Nanobody mutations at a helix and strand edge of KhpA

This site on the RNA-binding protein KhpA from Verrucomicrobiota poses a mixed chemical problem. A binder must satisfy the backbone hydrogen bonds of an exposed strand edge while covering an adjacent helix, where charged and nonpolar side chains lie close together.

Target sequence: MTQRKVVRSDTLFCIRTMEAELAIQEFLGYVVVQLIKHPEEASVVHEKDGERHLYKIRLHPDDAGRVIGRNGKTIGAIRSLAIASAQRHGIRIDVEIEDAED

Starting nanobody: QWQLVESGGGLVQAGGSLRLSCTASGFSISDYDMGWYRQTAGNEREWVAFIYTSGTTNYADSVKGRFTISRDNAKNTVYLQMNSLKPEDTAVYYCAAQYRKRGIKYQYWGQGTPVTVSS

Modelled complex:
């Protein structure tokens, strides 16, 4: 009797083996794009500073408040999720918000 | 795993030339727009030159005619040929890769290579 071919998405396997640093960067972008009105003015920049990974979320000035949230609660939640993922993978990260006026 | 490594920086006299290289590992630059930026102490990073996946190039006004960006996808390397250097070109030069996904831009930066142009 023939085995049924199990079709796996190459995207799913890529996600499972994807570097944690890239996965965190794209997670931040995915969440941020849901909160902003000017995605064409936004970017997520990844820099490595020694052993620390810095993610800079660059935003149109009109969008910064949407991502920061009242008393910083929205960015705090985003940062907490990113840090939890980083800890699971043994990497140290920081997340910052910047104006995209340049 | 993903890495951009700049090289070729150093000390050069005004009027001289340098060629910067940026070699990628862990990914292929053929899928990415690539750029060079520079930064002096206490200032924001300044865009210098950009090369799209198509091979189309763009330059900041301050370097047009003096700098040339190029890519060699087979060597996974981007170059910045800097001619007629001026003291004002003194900076740390950074290589960057970028792409867009779901309406937002993602950038990755190298660690930089210092360039000093003496009078």

All structures, and all gains and losses in affinity, are computational estimates rather than measurements. Numbering is sequential along each chain and follows no antibody scheme, and residues belong to the nanobody unless marked as the target's. The starting nanobody, which engages mainly through its CDR3 loop, is the first parent sequence. Each design is compared with the current parent and replaces it only if predicted affinity rises.

Design 1. Y99N/R100H replaces two CDR3 residues: Y99, which hydrogen-bonds to target E26, and R100, which forms a salt bridge with target E40. Predicted affinity falls sharply. Neither new residue holds a steady contact, probably because the shorter side chains cannot reach these carboxylates.

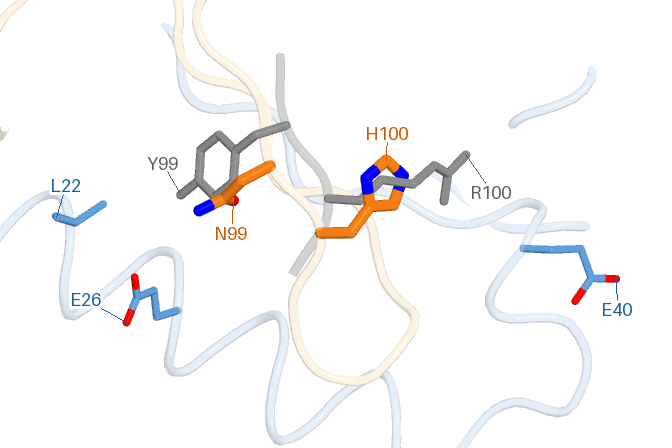
Y99N/R100H near target L22, E26 and E40, with old side chains gray, new ones orange and target residues blue. The close-ups each come from a single predicted structure, whose polar contacts are dashed; only those that persist from model to model count as bonds in the text.

Design 2. R100N/G103R/Y108L alters the arginine paired with target E40, a glycine grazing target P39 and E40, and a tyrosine resting on target H46. The combination is predicted to destabilize the complex severely. No reliable pose emerges, so contacts cannot explain the loss.

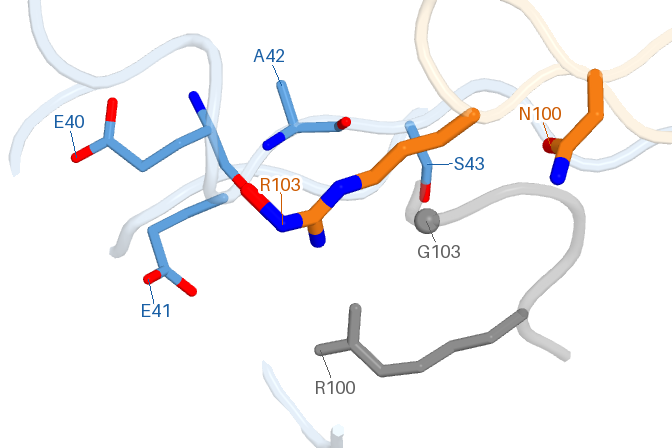
G103R and R100N near target E40, E41, A42 and S43.

Design 3. Y99R/I104V/K105L changes Y99 at target E26, I104 against target G29 and A42, and K105, which lies on target S43 and pairs with the backbone of target A42 and V44. Predicted affinity drops steeply. The nanobody cannot be placed with confidence, and no single mutation can be blamed.

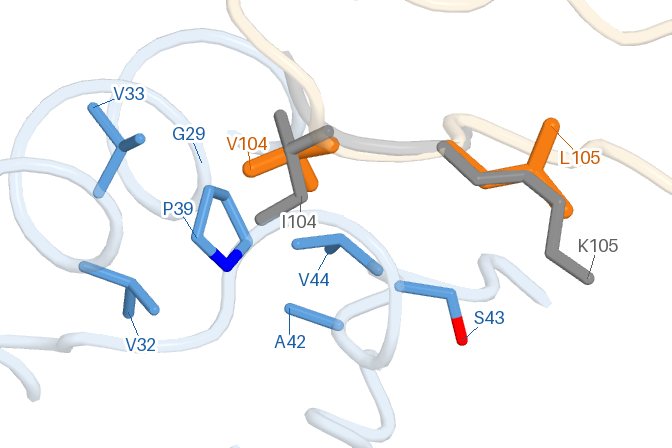
I104V and K105L near target G29, A42, S43 and V44.

Design 4. Y99W enlarges the aromatic residue that hydrogen-bonds to target E26. The mutation is predicted to stabilize the complex and enters the parent sequence. W99 keeps that bond and adds packing against target L22 and Q25, suggesting that the indole covers more helix while still supplying a donor. Y106 gains a hydrogen bond to the target E26 backbone, while K105 loses its bond to target A42.

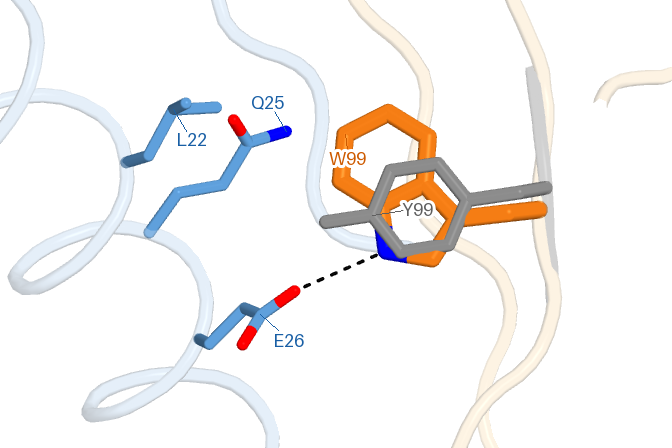
Y99W beside target L22, Q25 and E26.

Design 5. W99R puts a positive charge in place of the indole contacting target L22, Q25 and E26. Predicted affinity falls substantially. R99 forms a salt bridge with target E26, but the packing disappears, as does the bridge from framework R45 to target E47. An exposed ion pair apparently cannot replace the aromatic surface.

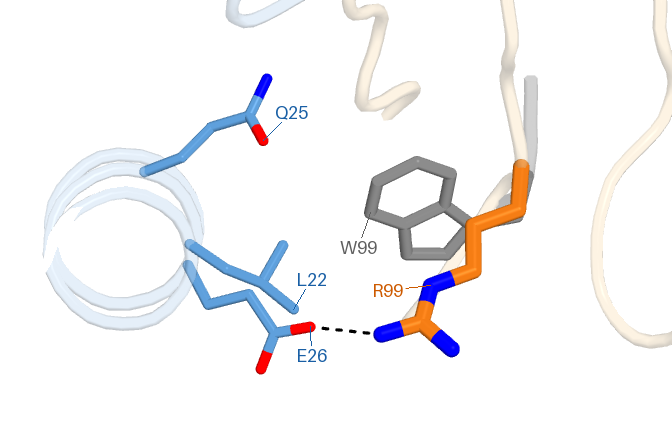
W99R beside target L22, Q25 and E26.

Design 6. W99Y/R100K reverts the tryptophan on the target helix and shortens R100, which in this parent only brushes target P39 and E40. The pair is predicted to destabilize the complex. Y99 contacts only target E26, and K100 has no lasting partner. Lost packing on target L22 and Q25 is the likely cause, mirroring design 4.

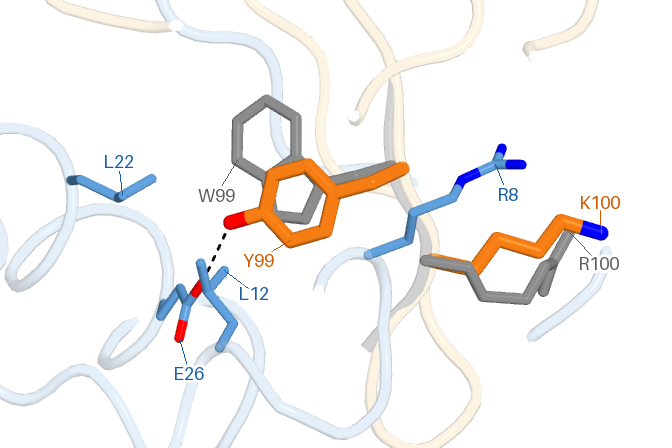
W99Y/R100K near target L22 and E26, with the old binder overlaid on the new pose.

Design 7. W99R/K105L replaces the indole on the helix and the lysine that contacts target S43 and pairs with the target V44 backbone. A large fall in predicted affinity follows. There is no dependable pose to interpret, although W99R is already costly alone.

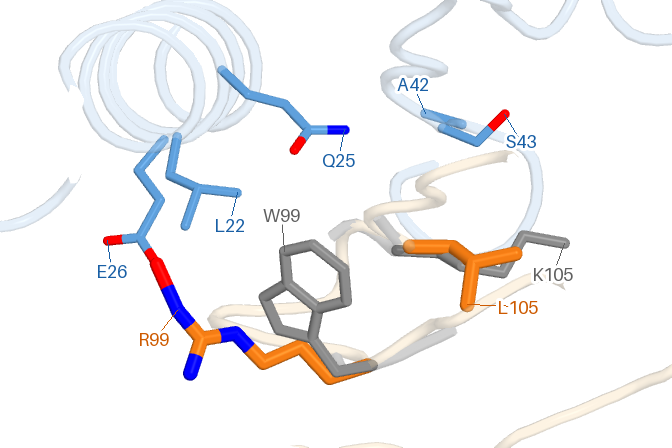
W99R/K105L near target L22, Q25, E26 and S43.

Design 8. W99R/K101R combines the same indole replacement with a mutation of the lysine salt-bridged to target E26. The design is predicted to destabilize the complex strongly. Both arginines pair with target E26, but position 99 loses its packing, and framework R45 and W109 lose contact with target E47. Charge again appears a poor substitute for the ring.

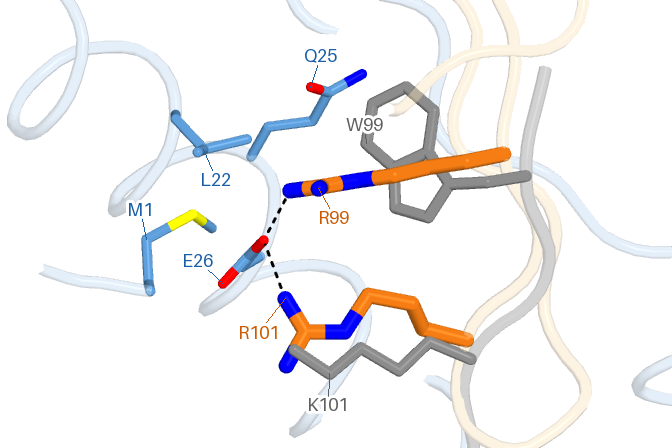
W99R/K101R beside target L22, Q25 and E26.

Design 9. K101R/Y108T changes the lysine paired with target E26 and the tyrosine against target H46. Predicted affinity rises, and both mutations are carried forward. R101 retains the salt bridge, while T108 both touches and hydrogen-bonds to target H46. In the framework, W2 reaches target E21 and Q111 bonds to the target K48 backbone. The smaller threonine may allow a closer fit, though neither mutation is tested alone.

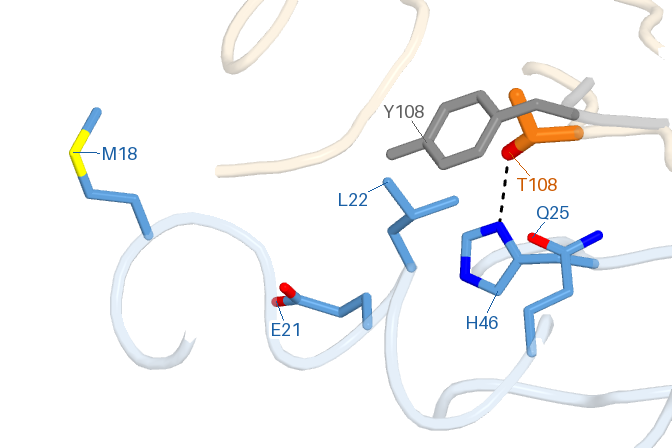
Y108T near target E21, Q25 and H46.

Design 10. S54D/K105Q/Q107E alters a CDR2 serine without steady contacts and two residues along the target strand. K105 contacts target S43 and V44, while Q107 bonds through its backbone to target Q25, V44 and H46 and rests on target V45. The set is predicted to stabilize the complex and joins the parent sequence. The pose shifts but these contacts persist, and E107 adds a salt bridge to target R58, a plausible source of the gain. D54 remains without a partner.

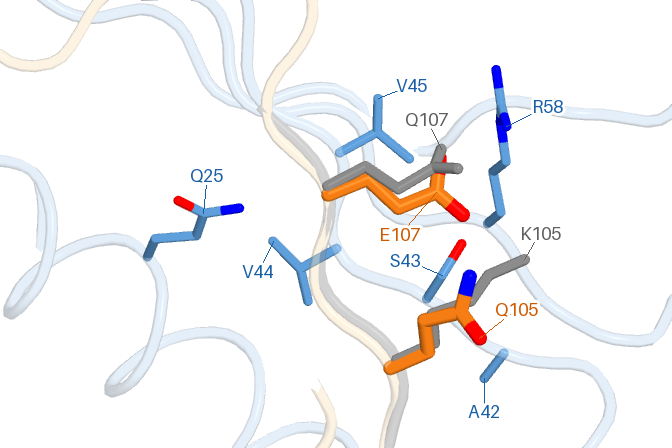
Q107E and K105Q near target S43, V44, V45 and R58.

Design 11. Y106N/T108L replaces the tyrosine nestled among target Q25, E26, G29 and V44, and the threonine bonded to target H46. Predicted affinity falls markedly. N106 touches only target Q25, and L108 contacts the histidine without a hydrogen bond. Removing the ring probably leaves the space between helix and strand underfilled, though both mutations may contribute.

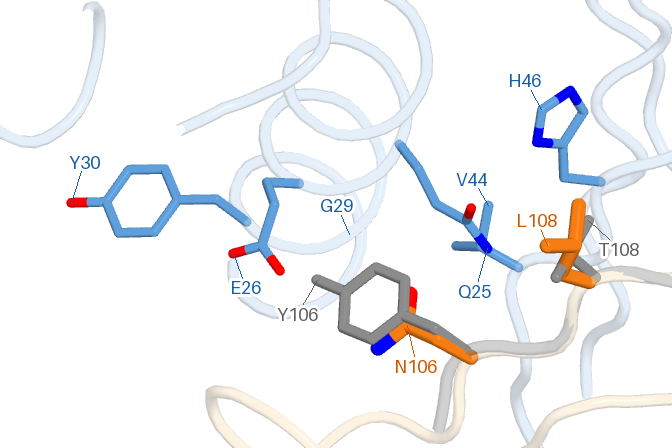
Y106N/T108L near target Q25, G29, V44 and H46.

Design 12. E107Q/T108Y reverts the residues whose side chains bond to target R58 and H46. The pair is predicted to destabilize the complex greatly. Backbone pairing survives in a shifted pose, but both side-chain bonds vanish, along with framework packing on target E21 and K48. These polar side chains seem to reinforce the strand pairing.

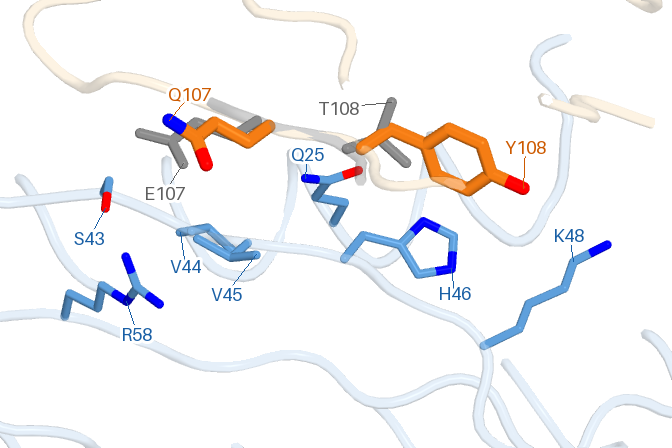
E107Q/T108Y near target H46, K48 and R58.

Design 13. S28L/R101N/Y106I changes a CDR1 serine with no steady partner, the arginine paired with target E26, and the tyrosine spanning helix and strand. Predicted affinity is far lower. L28 gains no lasting contact, N101 only grazes target E26, and I106 retains just target Q25 and V44. Lost charge pairing and reduced helix coverage may both matter.

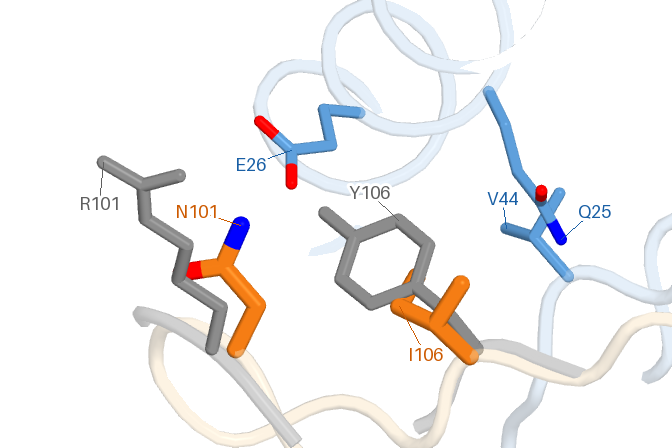
Y106I and R101N near target Q25, E26 and V44, with the old binder overlaid on the new pose.

Design 14. E107Q alone neutralizes the glutamate paired with target R58. Predicted affinity falls. The similarly sized glutamine keeps the backbone bonds and packing but loses the salt bridge, which points to the charge itself. The larger loss in design 12 suggests that T108 also contributes.

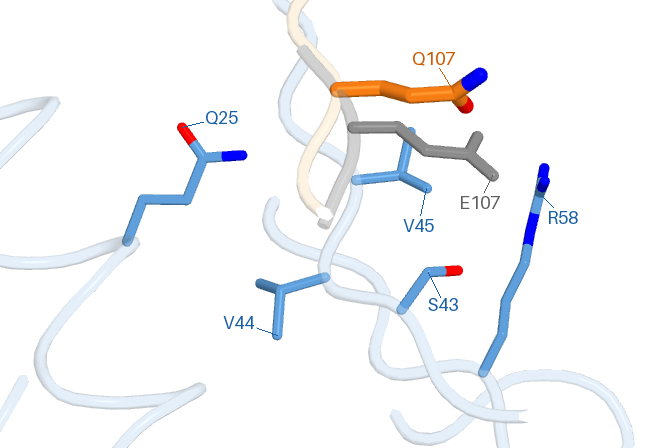
E107Q beside target V44, V45 and R58.

Design 15. W99R/E107Q replaces the indole on target L22, Q25 and E26 and the carboxylate at target R58. The design is predicted to destabilize the complex considerably. In a shifted pose, R99 pairs with target E26, but the indole packing, the bridge to target R58 and the T108 hydrogen bond are gone. This is consistent with the cost of each mutation alone.

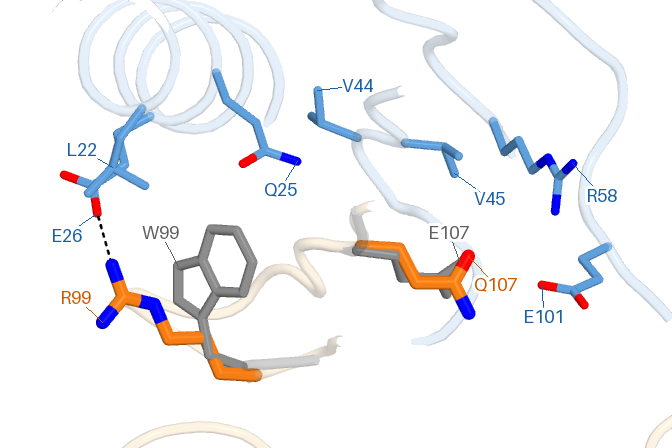
W99R/E107Q near target L22, Q25, E26 and R58.

Design 16. Q105L places a nonpolar side chain where glutamine lies on target S43 and pairs with the target V44 backbone. Predicted affinity declines. L105 keeps both contacts and adds a backbone bond to target A42, so its own contacts do not explain the result. The cause may lie nearby, where I104 loses target G29 and Y106 loses its bond to target E26.

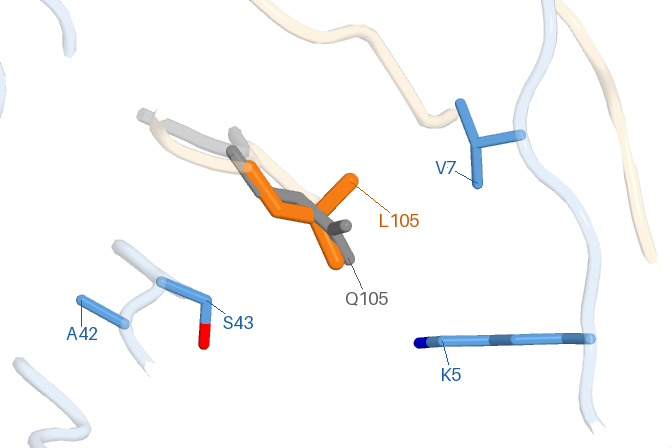
Q105L near target A42 and S43, with the old binder overlaid on the new pose.

Design 17. G26N/F27L/R100Y changes two CDR1 residues lacking steady contacts and the arginine that, in this parent, pairs with target E40. Predicted affinity falls sharply. The pose moves, N26 and L27 merely skim target E19 and L22 respectively, and Y100 finds no partner. The lost salt bridge and the separation of W99 from target L22 are possible causes.

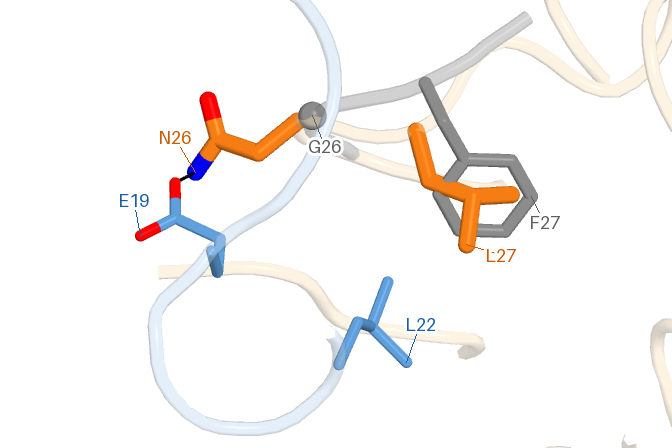
G26N and F27L near target E19 and L22, with the old binder overlaid on the new pose.

Design 10 is the best overall. It carries S54D/Y99W/K101R/K105Q/Q107E/Y108T, and has a confidently modelled interface and a predicted affinity far above that of the starting nanobody.

Final sequence: QWQLVESGGGLVQAGGSLRLSCTASGFSISDYDMGWYRQTAGNEREWVAFIYTDGTTNYADSVKGRFTISRDNAKNTVYLQMNSLKPEDTAVYYCAAQWRRRGIQYETWGQGTPVTVSS

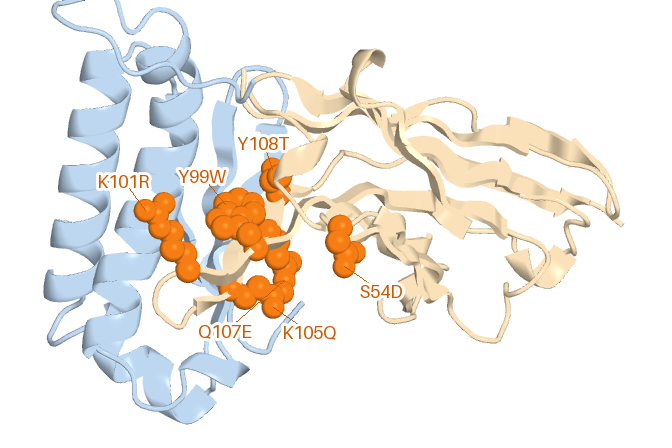
The final complex, with the target pale blue, the binder pale orange and side chains differing from the start as orange spheres.

The predictions favor a binder whose backbone at positions 105, 107 and 109 pairs with target V44 and H46, while aromatic residues cover the helix: tryptophan at 99 over target L22 and Q25, and tyrosine at 106 between helix and strand. Along the strand they favor polar side chains, with glutamine over leucine at 105, glutamate at 107 for target R58, and threonine at 108 for target H46. Arginines at 100 and 101 complement target E40 and E26, although that evidence comes only from combined mutations. The changes to avoid are arginine at 99, neutralizing 107, leucine at 105 and, less certainly, removing the ring at 106 or placing a bulky residue at 108.